Biochemist: Which surface of the target does this minibinder cover? The target is a DUF4625 domain-containing protein from Flavobacteriaceae.

Target sequence: MKKLMYLSVVSVIMALTACNKDEVNESMDFQQDEKTGQVEIIDSKENKNLVIGIAPGLYGPKKVKALKNVTYAYHGHPTALNNIPPNKRRYKIYFQVKNPAKPDVEWDPVDSFEVDSNITSLKFPKFGTNNKAKWRIIYSMYHKNNSFFTYSFKKKVTVINN

Starting binder: MSERLRRAIEADRRFLRGEDDDDNAPVLLAFFEAPLSPEERRVLREFDQERRRYLGDPPAPPPQ

The predicted pose of the binder on its target:
């Protein structure tokens, strides 16, 4: 049906990362030695202005600078949302990196976090010795009382170490 | 084991392995309303262990 194909007005709202920093495109911000290999969760907030008809998916930037605040938004599939009441919804984000010594379909787990809601602001660390690293995010929603069944989306993200 | 459960497990394996490497790839549909047989519960627990290993989650508690 065409209603599941509506393009998201919520994309504009996903820029609500007002809690701390500049969505900086600065390429020279590698001034300090941060904790290598750890993702930093800054904030997680439910999007109160969600618009009906937004396609299910994981929304956010596909190319980011390490150590910069970025935001990802999980927009649930209507079937999952109908079957999990808001107070029973739980979210988890998994972070993986590509290891070039392994088959292309394998990803190495790095971090995971239980998060408060479907919108999460975070920073990627510098990772590896190259000027960029290939990451993958899996953002999952599940029922607090029945975690065997999860509704997940994934997104590949290139993180620039500069 | 029901074919619906088998298909859901296989779809989730493909999702995790990145064989469906599209952004916003399809998600595993939950079996919310159907009673599960003892065999189906065992299969789901075994798959949950596999998924946890792949994602880096702690192992599930042992079955009772």
């Amino acid at each position: 049906m065409k209603k599941l194909m509506y393009l998201s007005v919520v994309s504009v709202i996903m820029a609500l990362t007002a809690c701390n920093k500049d969505e900086v495109n600065e390429s020279m911000d590698f001034q300090q030695d941060e904790k290598t290999g750890q993702v930093e969760i800054i904030d997680s907030k439910e999007n109160k202005n969600l618009v009906i008809g937004i396609a299910p998916g994981l929304y956010g930037p596909k190319k980011v600078k390490a150590l910069k605040n970025v935001t990802y938004a999980y927009h649930g599939h209507p079937t999952a949302l109908n079957n999990i009441p808001p107070n029973k919804r739980r979210y988890k984000i998994y972070f993986q990196v590509k290891n070039p010594a392994k088959p292309d379909v394998e990803w190495d787990p790095v971090d995971s976090f239980e998060v408060d809601s479907n919108i999460t602001s975070l920073k990627f660390p510098k990772f590896g010795t190259n000027n960029k690293a290939k990451w993958r995010i899996i953002y999952s929603m599940y029922h607090k009382n029945n975690s065997f069944f999860t509704y997940s989306f994934k997104k590949k993200v290139t993180v620039i170490n500069n | 084991m029901s074919e619906r459960l088998r298909r859901a497990i296989e779809a989730d394996r493909r999702f995790l392995r990145g064989e469906d490497d599209d952004d916003n790839a399809p998600v595993l549909l939950a079996f919310f309303e159907a009673p599960l047989s003892p065999e189906e519960r065992r299969v789901l627990r075994e798959f949950d262990q596999e998924r946890r290993r792949y994602l880096g989650d702690p192992p599930a508690p042992p079955p009772q």

Structural biologist: Mostly the target's stretch from Phe148 to Lys156, largely a strand, aromatic at one end and rich in lysine at the other. The site extends to Lys62, Tyr94, Arg136 and Ile138. All structures and binding effects here are computed and await experimental confirmation.

Biochemist: Is p.Arg51Gln predicted to give a better binder?

Structural biologist: No, it is predicted to be worse. In the binder's second helix, Arg51 hydrogen bonds to the target's Thr150 and Phe148 backbone. Shorter, neutral glutamine may not replace it, but the variant has no reliable pose to inspect.

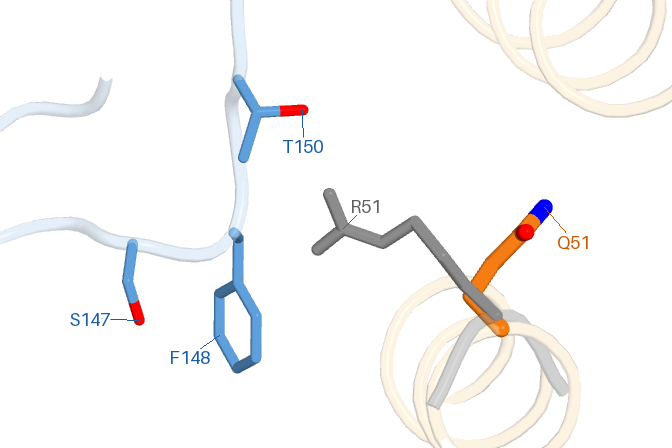
p.Arg51Gln overlaid on the earlier pose near target Ser147, Phe148 and Thr150, with the old side chain gray, the new orange and the target blue. Each close-up shows one of several predicted models, with close polar atoms joined by dashes; the text follows the consensus of the predictions, so the two can differ.

Biochemist: Does p.Arg51Trp/p.Leu55Phe compromise recognition?

Structural biologist: Yes, severely, in the prediction. Besides replacing the arginine, it enlarges Leu55, which rests on target Tyr94 from the same helix. The rings may fit poorly, though the pose is too uncertain to say.

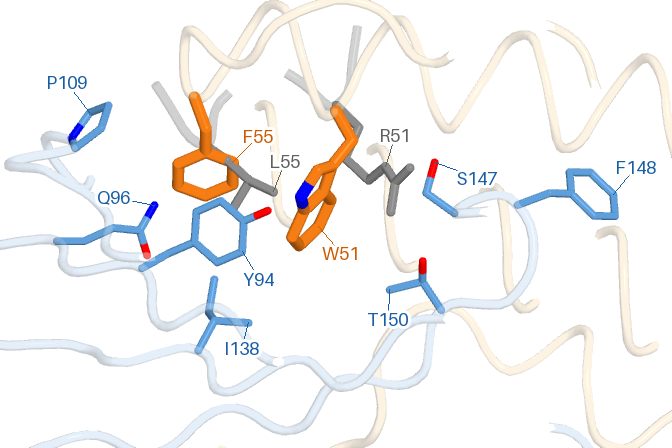
p.Arg51Trp/p.Leu55Phe near target Tyr94, Phe148 and Thr150.

Biochemist: Does p.Asn24Gly/p.Leu55Ile represent an improvement?

Structural biologist: No, a predicted regression. Glycine removes a loop side chain that hydrogen bonds to the target's Leu58 backbone, and isoleucine reshapes the residue facing Tyr94. Either could matter, and again the placement is unreliable.

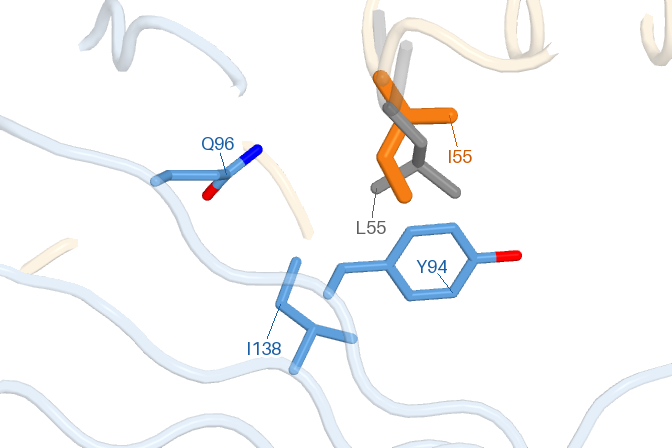
p.Leu55Ile overlaid on the earlier pose near target Tyr94, Gln96 and Ile138.

Biochemist: What would you anticipate from p.Leu5Ile/p.Asp12Glu?

Structural biologist: A predicted improvement, so this becomes the template, the design that later substitutions build on. Neither first-helix position had a steady target contact, and only the longer Glu12 now grazes Thr150. The binder shifts, with its Phe31 replacing Phe32 against target Asn83. These small changes don't clearly explain the gain.

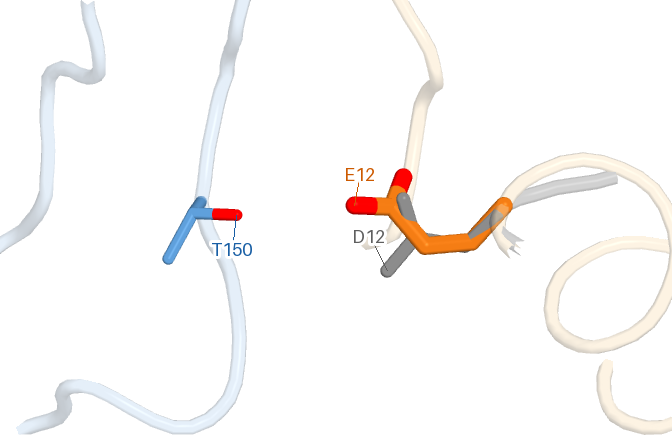
p.Asp12Glu beside target Thr150.

Biochemist: How would you characterise p.Leu16Val?

Structural biologist: Unfavourable: predicted binding suffers. This first-helix residue hydrogen bonds to target Arg136 through its backbone, as valine still does. The pose moves and binder Glu12 gains a hydrogen bond to Thr150, so the contacts leave the decline unexplained.

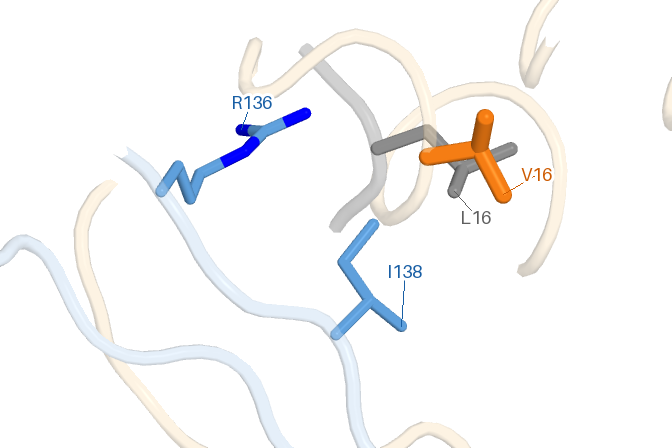
p.Leu16Val near target Arg136 and Ile138.

Biochemist: Is the p.Val27Ile variant the better binder?

Structural biologist: No, it is predicted to be comparable. In the binder's strand, valine brushes target Tyr151, while isoleucine brushes Thr150, Ser152 and Phe153. The extra carbon adds no firm packing, and binder Asp23 loses its salt bridge to Lys155.

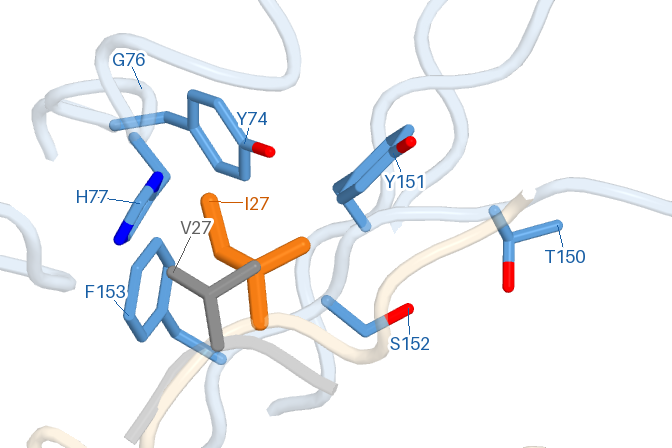
p.Val27Ile near target Thr150, Tyr151, Ser152 and Phe153.

Biochemist: Does p.Ala25Val/p.Glu33Pro/p.Pro35Asp impair recognition?

Structural biologist: No, predicted recognition improves, and this is the new template. All three lie in loops. Pro33 packs against target Asn146 and Phe148, where glutamate made no lasting contact. Val25 touches the target lightly, as alanine did, and position 35 stays clear.

In the shifted pose, binder Asp23 adds packing on Lys155 and a hydrogen bond to the Lys156 backbone, and Asn24 settles against Leu58. Binder Phe31 leaves Asn83, and Asp48 leaves Phe148. Proline's rigid ring plausibly suits an aromatic neighbour, but its contribution isn't isolated.

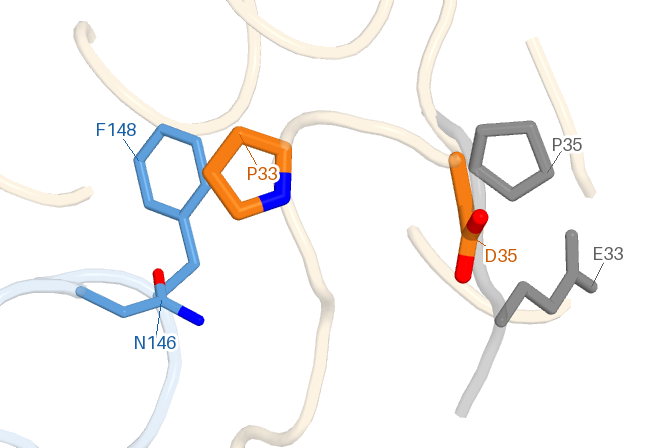
p.Glu33Pro/p.Pro35Asp near target Asn146 and Phe148, with the old binder overlaid on the new pose.

Biochemist: Does p.Phe15Trp/p.Phe31Met/p.Leu55Phe improve binding?

Structural biologist: No, it is a large predicted regression. In the first helix, Trp15 keeps phenylalanine's contacts with target Ile138 and Ser152 through Lys154, while Phe55 adds Ile138 to its Tyr94 contact. Met31 packs against Phe149 but lacks the backbone hydrogen bonds that loop residue Phe31 made to Asn146 and Phe148. Binder Asn24 also loses its backbone pairing with Lys154. Disturbed pairing may outweigh the new contacts.

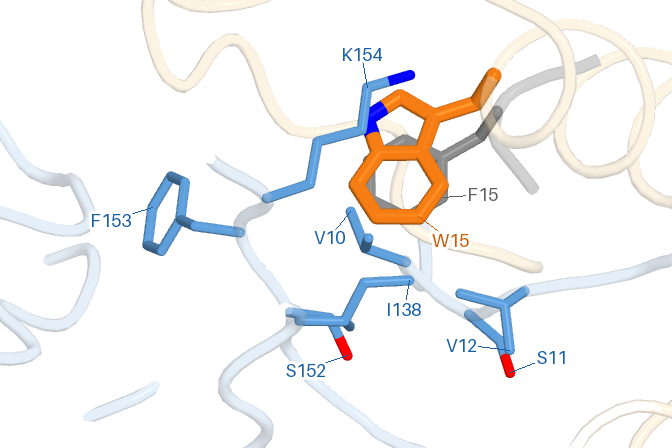
p.Phe15Trp near target Ile138, Ser152, Phe153 and Lys154, with the old binder overlaid on the new pose.

Biochemist: What would you expect of p.Ala34Glu?

Structural biologist: A predicted improvement, and it is carried into the template. Neither residue at this loop position holds a target contact. The pose shifts and sheds some interactions, including binder Asn24's packing on Leu58 and backbone pairing with Lys154, so the interface offers no evident reason.

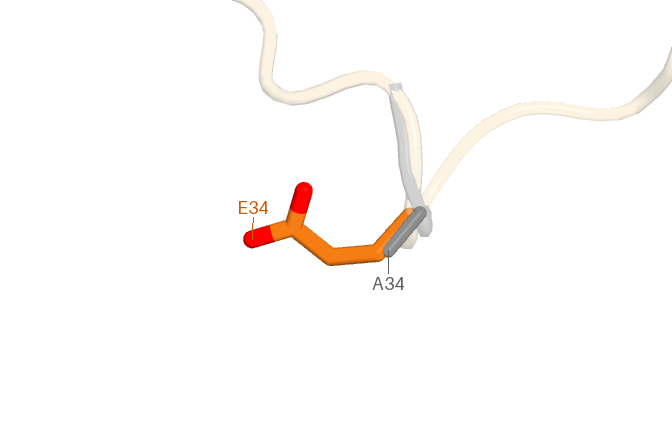
p.Ala34Glu, with the old binder overlaid on the new pose and no target residue close enough to draw.

Biochemist: What is the effect of p.Tyr54Arg?

Structural biologist: Neutral: predicted binding is unaltered, although the pose moves. Both side chains only skim target Gln96 and Pro109 from the second helix, which may be why a charge can replace the ring.

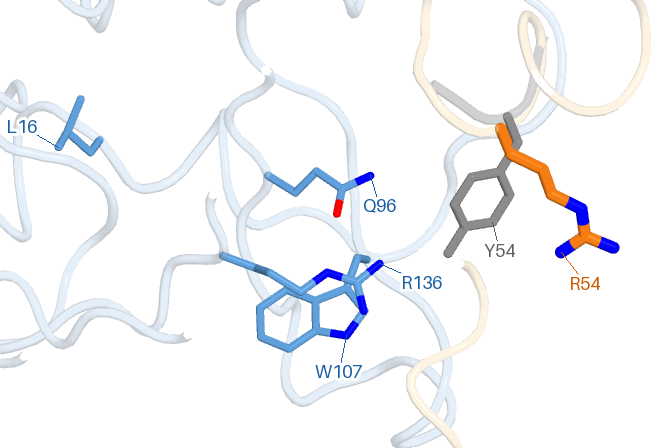
p.Tyr54Arg near target Gln96, Trp107 and Arg136.

Biochemist: Does p.Asp48Thr make a better binder?

Structural biologist: No, the prediction is comparable. Aspartate in the second helix grazes target Ser147, and threonine grazes Phe148 too. The negative charge appears dispensable here.

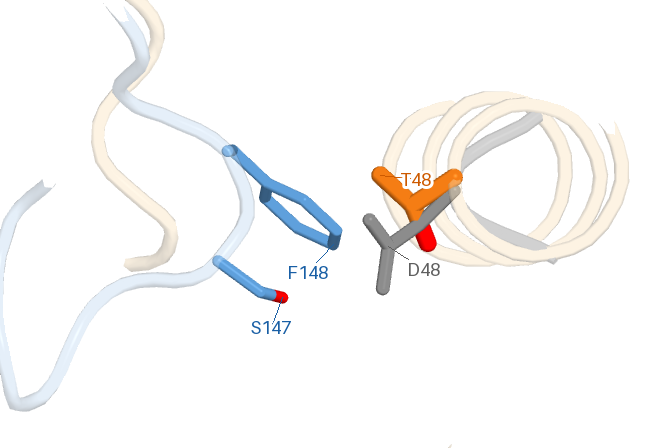
p.Asp48Thr beside target Ser147 and Phe148.

Biochemist: Does p.Leu29Gln/p.Ala30Lys/p.Glu50Asn compromise recognition?

Structural biologist: Yes, predicted recognition suffers. In the binder's strand, Gln29 keeps the backbone pairing with target Thr150 but loses leucine's packing on Phe148. Binder Leu36 and Arg41 also leave that ring. Lys30 lies against Phe149 as alanine did, and position 50, in the second helix, stays out of contact. Uncovering Phe148 is a plausible cost.

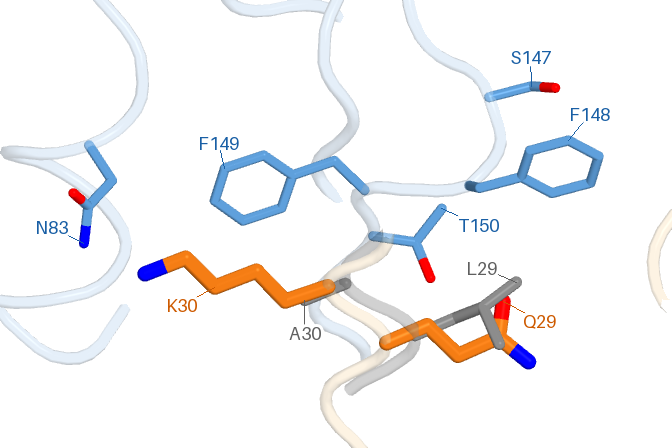
p.Leu29Gln/p.Ala30Lys near target Phe148, Phe149 and Thr150.

Biochemist: Is p.Gly18Ser/p.Leu29Met/p.Phe32Leu an improvement?

Structural biologist: No, a predicted regression. Loop residue Ser18 makes backbone hydrogen bonds to target Arg136 and Lys154, which glycine only brushed. However, Met29 loses the Phe148 packing, and Leu32, in the loop after the strand, loses phenylalanine's contact with Phe149. Binder Leu28 and Pro33 come off those rings too, suggesting that greasy side chains also need the right shape.

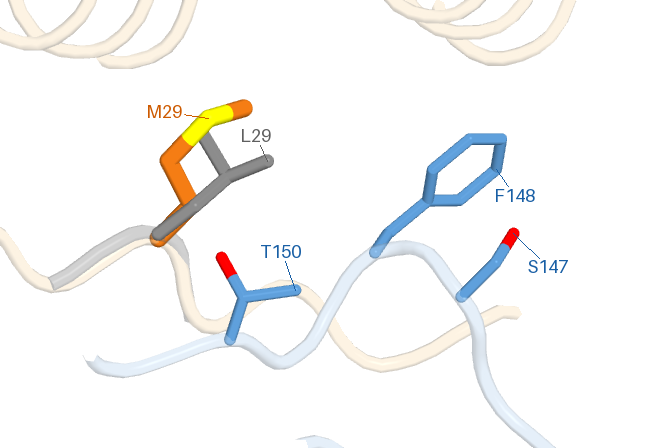
p.Leu29Met near target Ser147, Phe148 and Thr150.

Biochemist: What would you anticipate with p.Phe31Ala/p.Arg51Glu?

Structural biologist: A steep predicted decline. Ala31 retains only glancing contacts, without the backbone bonds to target Asn146 and Phe148. Arg51 bonds to the Ser147 backbone in this template, whereas glutamate holds no contact. The binder shifts, and its Asp23 and Pro26 loosen as well. Either substitution could be responsible.

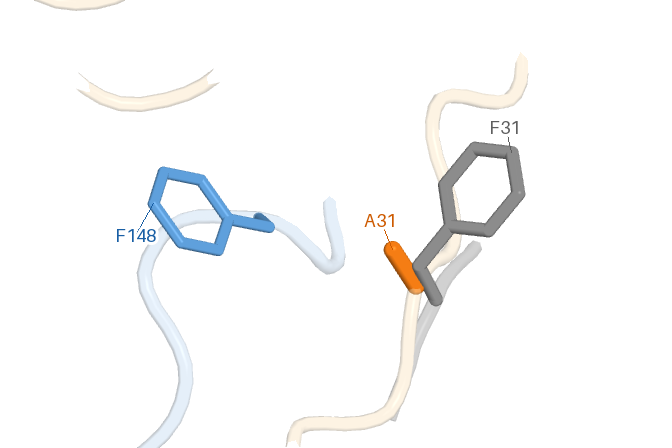
p.Phe31Ala beside target Phe148.

Biochemist: How would you characterise p.Leu16Val/p.Glu40Gln?

Structural biologist: Neutral in the prediction. Val16 keeps the backbone bond to target Arg136, and Gln40, in the second helix, drops glutamate's faint touch on Met1. Binder Asp23 loses its Lys155 salt bridge, while Asp21 and Asn24 gain backbone bonds to Lys156 and Lys154. Valine's earlier penalty may depend on context, since both the template and the accompanying substitution differ.

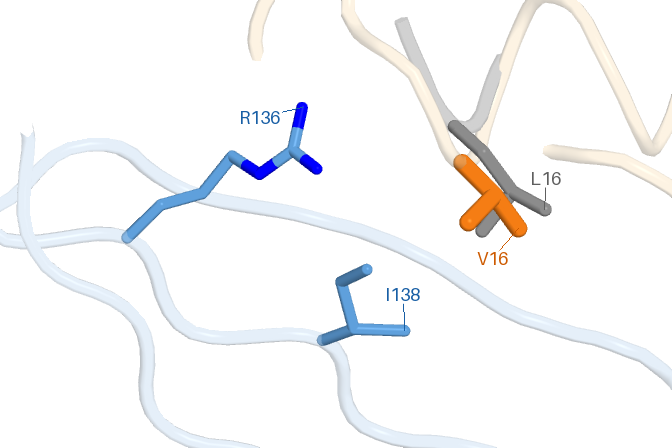
p.Leu16Val near target Arg136 and Ile138.

Biochemist: Is p.Arg6Glu/p.Asp23Leu/p.Glu46Leu predicted to bind better?

Structural biologist: No, far worse. Helix positions 6 and 46 have no steady target contact before or after. Loop residue Asp23, though, pairs with target Lys62 and Lys155 and bonds to the Lys156 backbone, and leucine loses all of this. Binder Asn24, Pro26 and Val27 lose contacts too. Removing an acid from between lysines is the likeliest cause, though it isn't isolated.

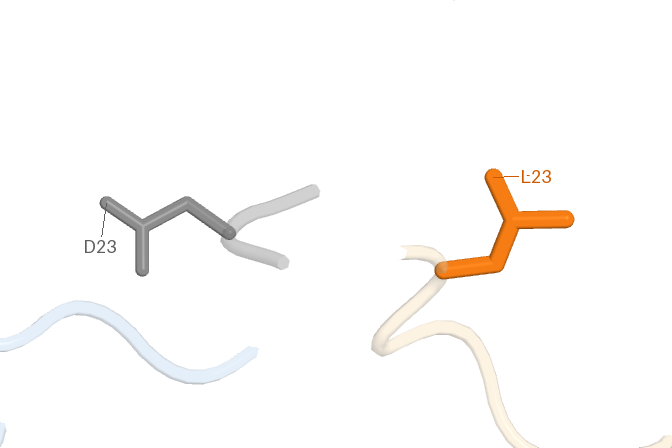
p.Asp23Leu, with the old binder overlaid on the new pose and no target residue close enough to draw.

Biochemist: Does p.Arg17Lys/p.Leu36Phe impair recognition?

Structural biologist: Yes, according to the prediction. In the first helix, lysine skims target Glu106, Trp107 and Arg136 just as arginine does. Loop residue Leu36 packs against Phe148, but phenylalanine doesn't, perhaps because it is too bulky. The pose shifts, also weakening the contacts of binder Asp23 and Pro26.

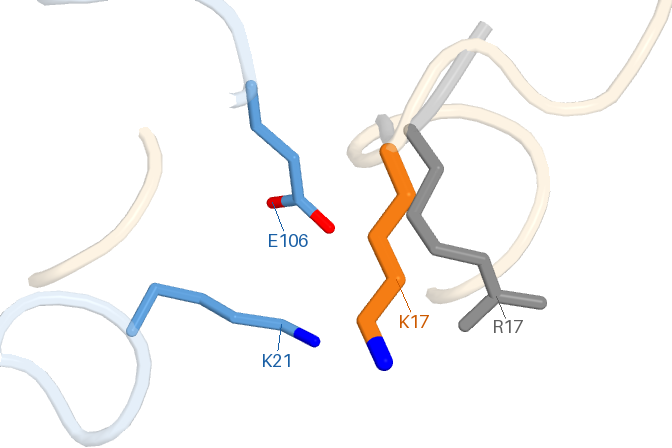
p.Arg17Lys near target Lys21 and Glu106.

Biochemist: Does p.Glu40Thr improve binding?

Structural biologist: No, it is a large predicted regression. The faint contact with target Met1 goes, but glutamine lost that without an overall penalty. Threonine's branched side chain may instead unsettle the helix. The binder moves, its Asp23 loses some contacts with Lys155 and Lys156, and its Pro26 leaves Tyr151.

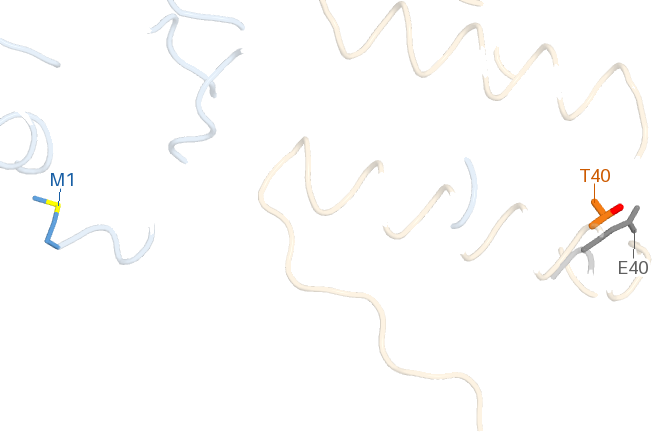
p.Glu40Thr near target Met1.

Biochemist: What would you expect from p.Arg51Glu alone?

Structural biologist: A steep predicted decline. The hydrogen bond to the target's Ser147 backbone disappears and the pose shifts. Arginine can donate to a backbone carbonyl, which glutamate would repel. This substitution is enough for a large loss, so the cost of p.Phe31Ala remains unknown.

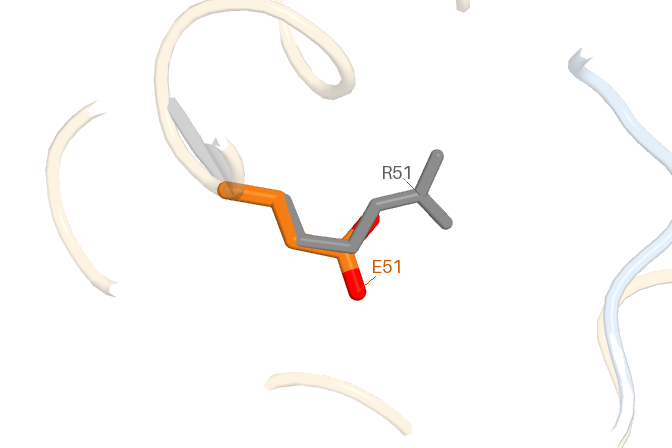
p.Arg51Glu, with the old binder overlaid on the new pose and no target residue close enough to draw.

Biochemist: Which design comes out best overall?

Structural biologist: The one carrying p.Leu5Ile/p.Asp12Glu/p.Ala25Val/p.Glu33Pro/p.Ala34Glu/p.Pro35Asp. It is predicted to bind far better than the start, with a confidently modelled interface.

Final binder: MSERIRRAIEAERRFLRGEDDDDNVPVLLAFFPEDLSPEERRVLREFDQERRRYLGDPPAPPPQ

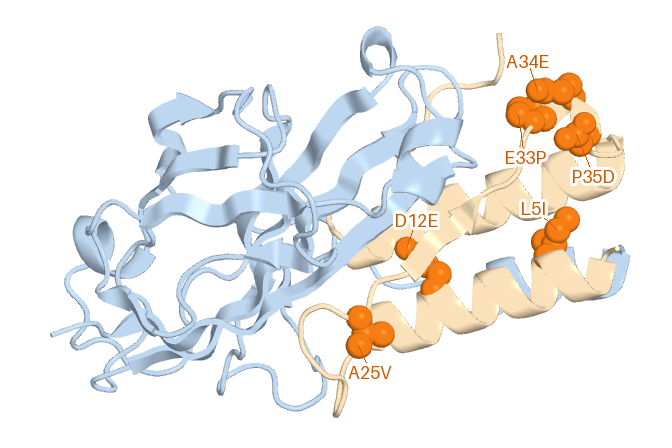
The final complex, with the target pale blue, the binder pale orange and the side chains that differ from the start as orange spheres.

Biochemist: So what does this target want from a binder?

Structural biologist: The predictions favour a strand paired with the target's own, with binder Val27, Leu29 and Phe31 bonding through their backbones to Ser152, Thr150 and Phe148. They favour close, nonpolar cover for the target's rings: Leu29, Pro33, Leu36 and Leu44 on Phe148, and Leu28, Ala30 and Phe32 on Phe149. Binder Pro26 and Phe15 continue that packing towards Phe153.

The preferred polar anchors are an acid at binder position 23, facing Lys62 and Lys155, and a long hydrogen-bond donor, arginine, at 51, facing the backbone around Ser147. The best design also keeps Leu55 against target Tyr94, and Asp57 bonded to Tyr94 and Lys92.

Lightly touching side chains at binder positions 48 and 54 tolerate the changes tried. The predictions argue against replacing Arg51 or putting threonine at 40 and, less directly because those substitutions come in groups, against removing Asp23's charge or reshaping the side chains that cover the target's Phe148 and Phe149.